A nanobody against an Ig-like domain-containing protein

The binder covered a patch of strands, neighbouring loops and a short helical stretch on its target, an Ig-like domain-containing protein from Laurasiatheria. All structures here were computed, and every effect on binding was a call from the modelled interface rather than a measurement.

Target sequence: AGIRLTRPSLPALCLSRALHAQHGVLPRPSIWAEPGPVIPWGQPVNIVCQGPAESATFRLEKKGTSSYKDEENPGQETQARFTIAKVDEDTAGLYHCRYHTYASWSEPSEDLKLEVTGEDR

Starting nanobody (VHH): EVQLVESGGGLVQTGGSLRLSCTASGSTFSTMALGWYRQVPGTQYELVAGITTRGNTKYEDSVKGRFTISRDNAKNTLYLQMNSLKPEDTGMYYCAGPDRSTPESSWGQGTQVTVSS

Residues were numbered sequentially along each chain, without an antibody numbering scheme. All changes were in the binder, and each mutant was built on the running best, initially the starting design.

1. The G55N and S105K mutant was thought to leave the binder far less able to bind the target. G55 in CDR2 had made no steady contact, while S105 in CDR3 had packed against target A103 and hydrogen-bonded to its backbone. The mutant could not be placed reliably. Lysine may have been too long for the serine's site, though losing the flexible glycine could also have mattered.

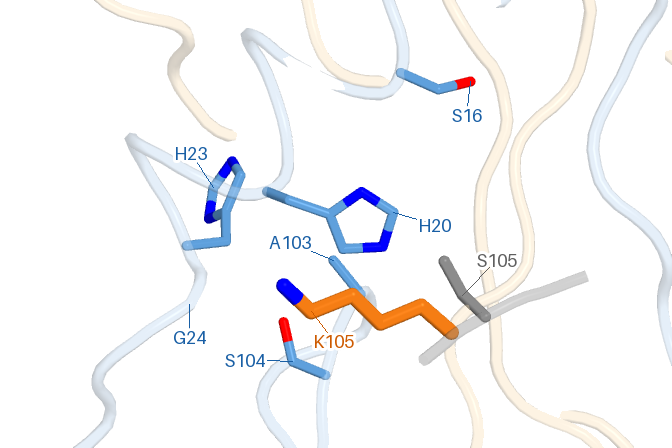
S105K near target H20, A103 and S104, with the old side chain gray, the new one orange and target residues blue. Dashes in these pictures mark polar contacts in a single prediction; the text follows the consensus of the predictions, so the two can differ.

2. Put simply, G35L, P98F and S105P were predicted to make the binder stick much less tightly. G35 in CDR1 had grazed target Y102, and P98 in CDR3 had rested on target H100, Y102, A103 and S104. No trustworthy complex emerged. Two changes added bulk near Y102 and the third removed the serine's hydrogen-bond donors, so several causes were plausible.

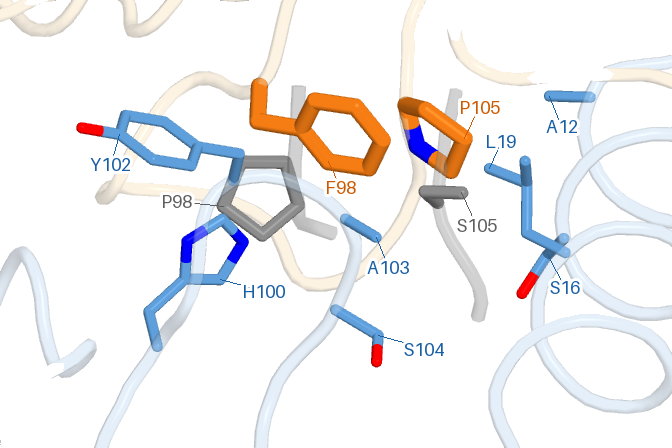
P98F and S105P beside target H100, Y102, A103 and S104.

3. Introduced into the binder, L34I, R100L and S105Y gave a severely compromised predicted affinity. L34 in CDR1 had only brushed target Y102. R100 in CDR3 had packed on target Y68, close to the like charge of target R59. Leucine removed that charge, but any benefit was hidden because the binding mode became uncertain, perhaps through crowding by tyrosine at 105.

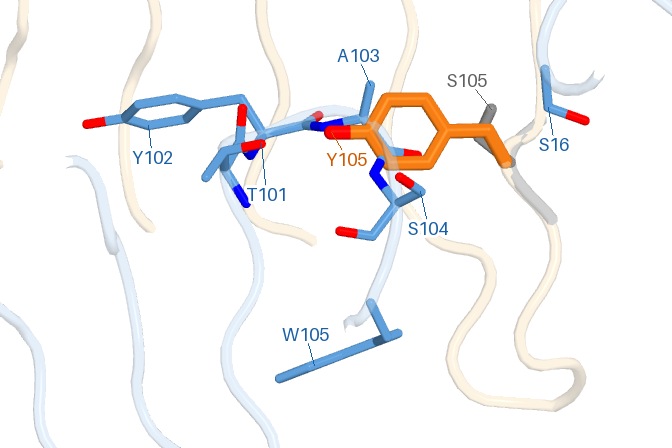
S105Y, with the mutant laid onto the earlier design's pose, near target Y102, A103, S104 and W105.

4. The predicted effect of L34F, P103W and E104Q on binding, judged against the running best, was an improvement. F34 still only brushed target Y102. In CDR3, position 103 exchanged a backbone hydrogen bond to target H20 for packing on target R98 and W105, while Q104 gave up the salt bridge to target R17. The binder shifted: framework Q44 and Y45 lost contacts with target Q22, and binder Y37 and A96 gained contacts with target A103. The broad indole surface may have outweighed the losses, although no change was isolated. All three were carried forward.

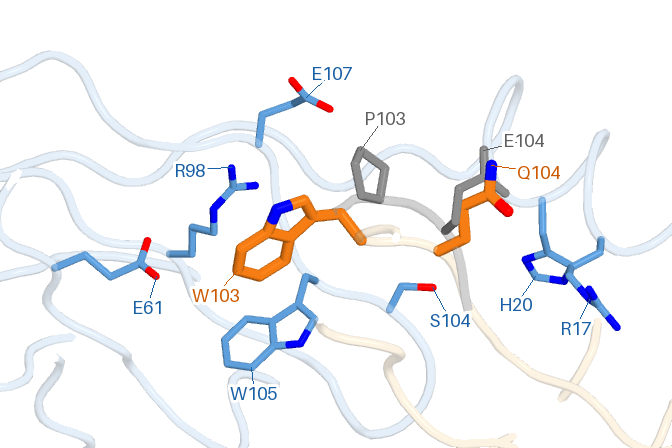
P103W and E104Q among target R17, H20, R98 and W105.

5. The P98A and R100T mutant was expected to leave the binder better able to bind. A98 still packed on target A103, S104 and W105, and now made a backbone-to-backbone hydrogen bond with target Y102. Alanine has the amide hydrogen that proline lacks, which may have allowed this bond. T100 packed on target R59 and W105, probably relieving the repulsion between the two arginines. Both changes joined the running best.

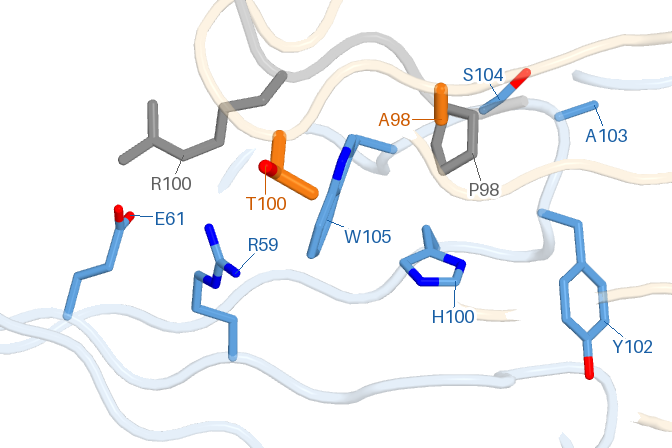
P98A and R100T against target R59, Y102, A103 and W105.

6. R54N, K58R and W103R made the binder stick more tightly in the prediction. In CDR2, N54 added a hydrogen bond to target E72, where arginine had only packed. K58 had bonded to the backbone of target N73 and G75, whereas R58 reached that of A53, E54, S55 and N73 and packed on target Y102. Its guanidinium group, with several donors, seemed well suited to these carbonyls. R103 kept the packing on target R98 and W105 and formed a salt bridge with target E61, despite the nearby positive charge of R98. The three were kept together, their separate contributions unknown.

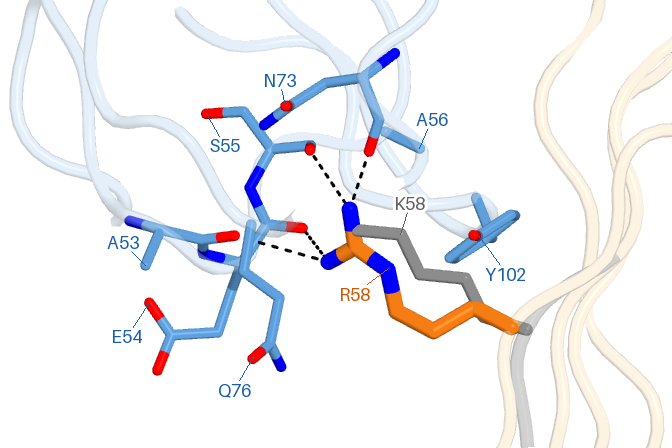
K58R beside target A53, E54, S55, N73 and Y102.

7. Introduced into CDR3, G97N, S105L and S106I sharply compromised the computed affinity. G97 had lightly touched target Y102 and A103, S105 had bonded to the A103 backbone, and S106 had no steady partner. The mutant had no dependable placement. Leucine could not supply the serine's hydroxyl, and there may have been little room for a side chain at 97.

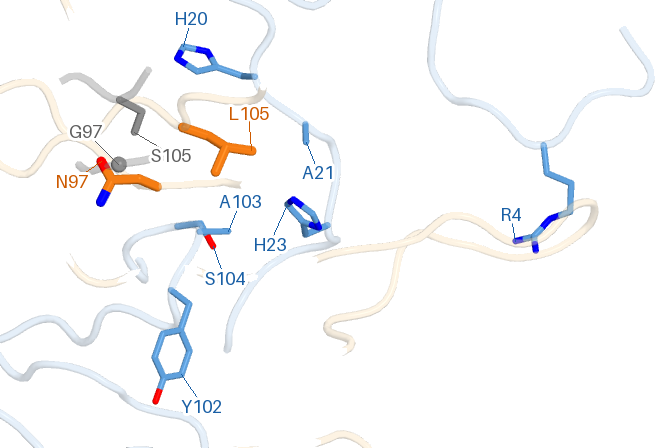
S105L and G97N near target H20, Y102, A103 and S104.

8. The modelled effect of A96Y and G97F on binding was a large reduction. Both original residues, at the base of CDR3, had been in slight contact with target A103, and G97 also with Y102. With two aromatic rings there, no credible complex was found. The light contacts probably reflected a close fit rather than space to fill.

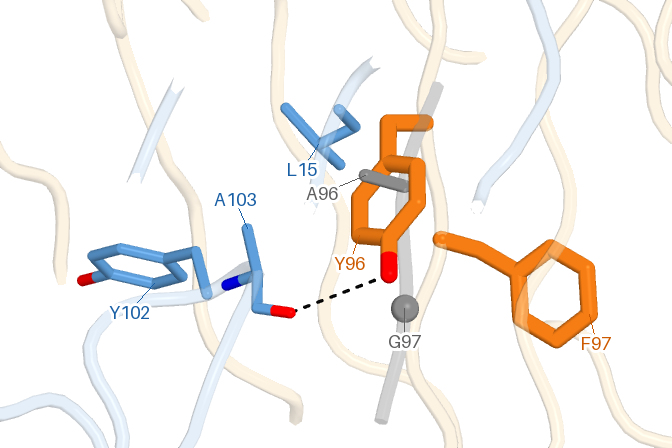
A96Y and G97F near target L15, Y102 and A103.

9. The N54G and A98F mutant was thought to be far less able to bind. G54 held target E72 only through its backbone. F98 packed on target H100 and W105, but lost the bond to Y102 and the packing on A103 and S104. The binder moved, and its D99 lost a backbone hydrogen bond to target W105. The phenyl ring may have pushed CDR3 away from the target's main chain.

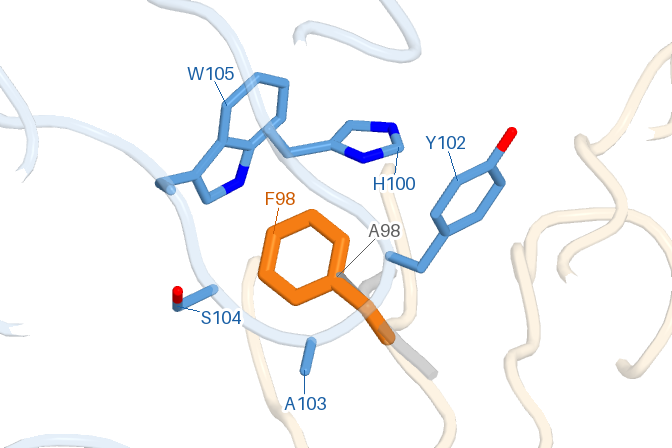
A98F beside target H100, Y102, A103 and W105.

10. Put simply, T52Y, G97T and A98I were expected to make the binder stick far less tightly. T52 in CDR2 had hydrogen-bonded to target E72 and packed against it, while G97 and A98 had lain against target Y102 and A103. The mutant's position was unresolved. Either the large ring at 52 or the two branched side chains in CDR3 could have obstructed a close approach.

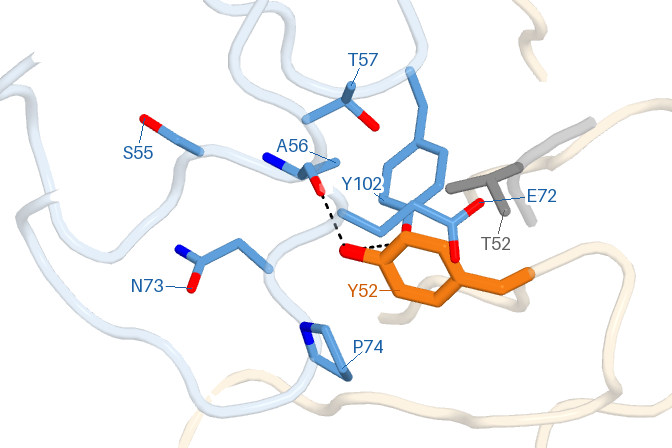
T52Y near target T57, E72, N73 and Y102.

11. T100R and R103E gave a compromised predicted affinity. R100 retained the backbone bond to target R59 but lost the threonine's packing on target W105. E103 formed salt bridges with target R59 and R98, yet sat near the like charge of E61, the arginine's former partner. Binder A33 also lost its packing on target Y102. The new salt bridges apparently did not make up for these costs.

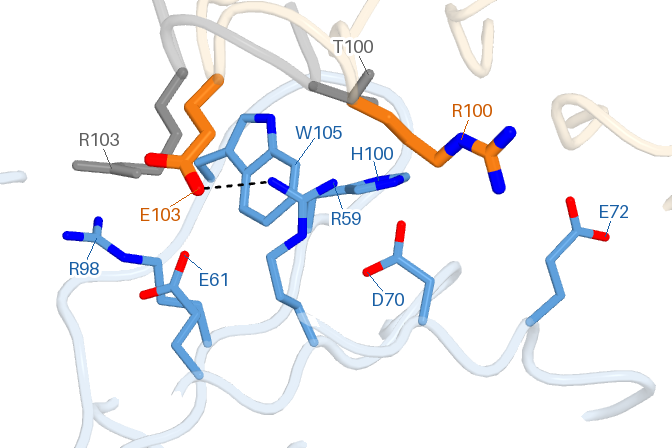
R103E and T100R among target R59, E61, R98 and W105.

12. Judged against the running best, the computed effect of N56Y and S105D was a reduction in binding. In CDR2, Y56 packed on target E72 and P74 but lost the asparagine's hydrogen bond to E72. D105 packed on target A103 and S104 and bonded to the backbone of W105 instead of A103. Binder Y37 and A98 lost their bonds to the backbone of target T101 and Y102, respectively. Added packing seemed a poor exchange for these hydrogen bonds.

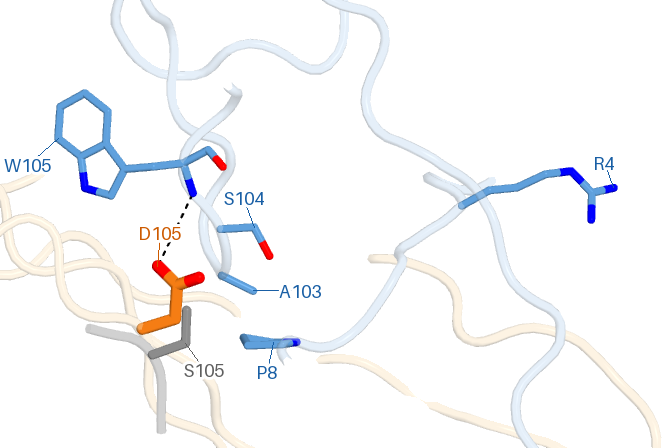
S105D beside target A103, S104 and W105.

13. The G50A and N56L mutant was predicted to leave the binder much less able to bind. G50 in CDR2 had just touched target Y102, and N56 had bonded to target E72. No reliable arrangement of the two proteins was obtained. Leucine offered the carboxylate no donor, and even a methyl group at 50 may have crowded the tyrosine.

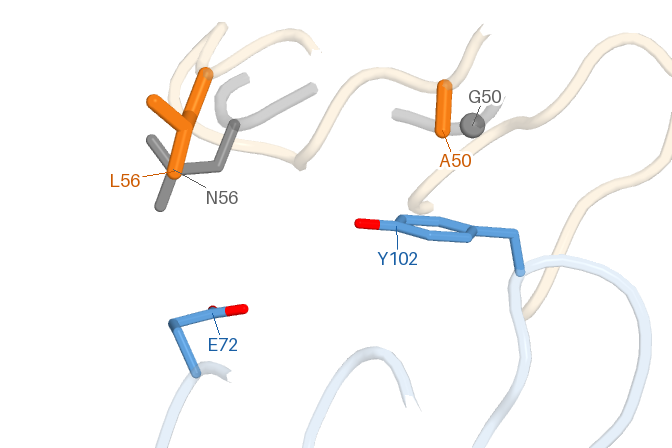
N56L and G50A near target E72 and Y102.

14. In the model, A33S, R58L and S106D made the binder stick far less tightly. S33 in CDR1 only skimmed target H100 and Y102, where alanine had packed on Y102. L58 packed on target Q76 and Y102 but made none of the arginine's hydrogen bonds. Their loss was a likely cause, and a new salt bridge from D106 to target R17 did not rescue the mutant.

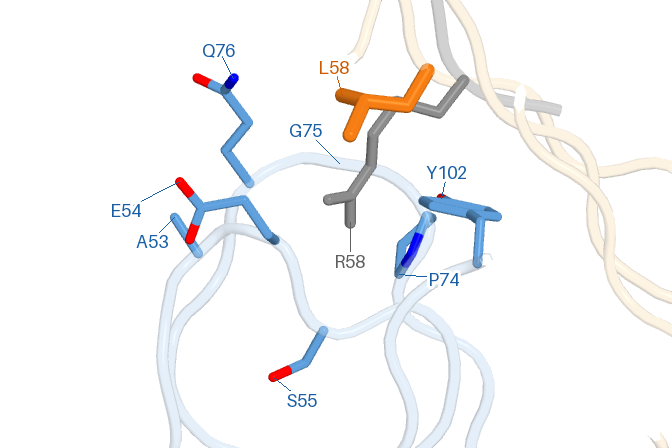
R58L beside target A53, E54, S55, Q76 and Y102.

15. Introduced into the binder, N56K and R103D greatly compromised the expected affinity. K56 replaced a hydrogen bond to target E72 with a salt bridge. D103 paired with target R98 but lost the bridge to E61 and the packing on R98 and W105. Aspartate was probably too short to cover that surface, though the contacts did not fully explain so large a drop.

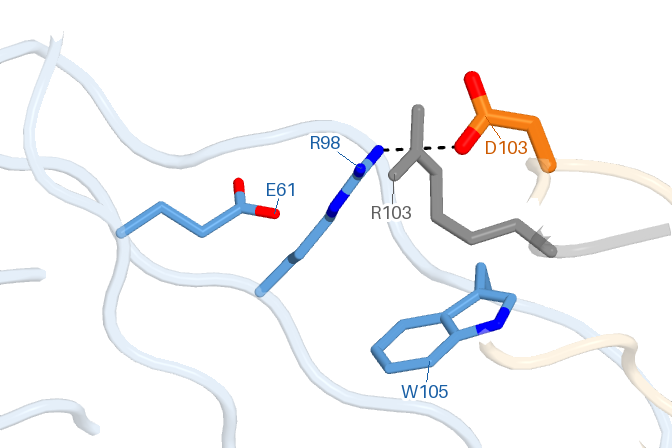
R103D near target E61, R98 and W105.

16. The predicted effect of R58Y and S105T on binding was a large reduction. Y58 packed on target Q76, losing the arginine's backbone partners and its contact with Y102. T105 packed on target A103 and S104 but, despite its hydroxyl, lost the bond to A103. The binder shifted, and its A98 left target A103 and S104. The missing hydrogen bonds may have loosened both CDRs.

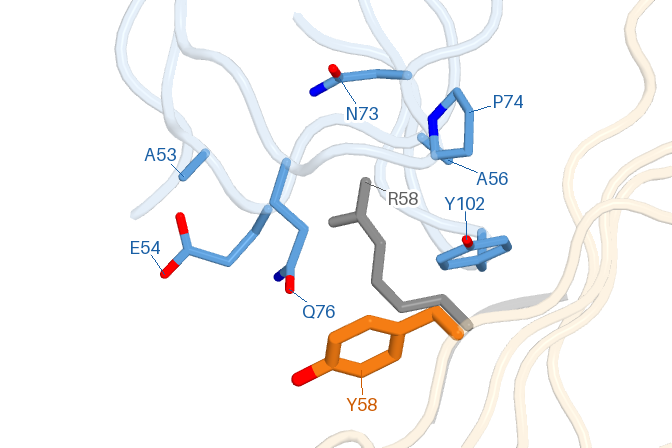
R58Y near target A53, E54, N73, Q76 and Y102.

Mutant 6 was the overall best, with a confidently modelled interface and far better predicted binding than the start. It carried L34F, R54N, K58R, P98A, R100T, P103R and E104Q.

Final nanobody: EVQLVESGGGLVQTGGSLRLSCTASGSTFSTMAFGWYRQVPGTQYELVAGITTNGNTRYEDSVKGRFTISRDNAKNTLYLQMNSLKPEDTGMYYCAGADTSTRQSSWGQGTQVTVSS

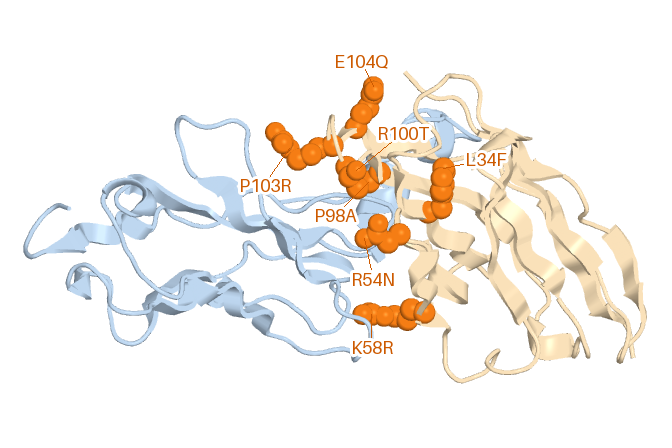
The whole final complex, with the target pale blue, the binder pale orange and side chains that differ from the start as orange spheres.

Changes were always made in groups, so preferences at single positions remained inferences. The predictions favored a close fit to target T101 through W105, with small binder residues A33, A98 and S105 and framework support from Y37 and L47. Target E72 was best met by the compact, neutral hydrogen-bond donors T52, N54 and N56. Arginine at binder 58 suited the backbone of target A53 to S55 and N73. Neutral threonine at binder 100 suited target R59 and W105, and binder 103 favored a large side chain lying on target R98 and W105, with arginine also pairing with E61.

The predictions disfavored mutants with added bulk at binder 35, 50 or 96 to 98, any tested replacement of S105, N56 or R58, or an acid at 103. New salt bridges and larger side chains generally did not pay when they came at the expense of the close fit and hydrogen bonds to the target's backbone.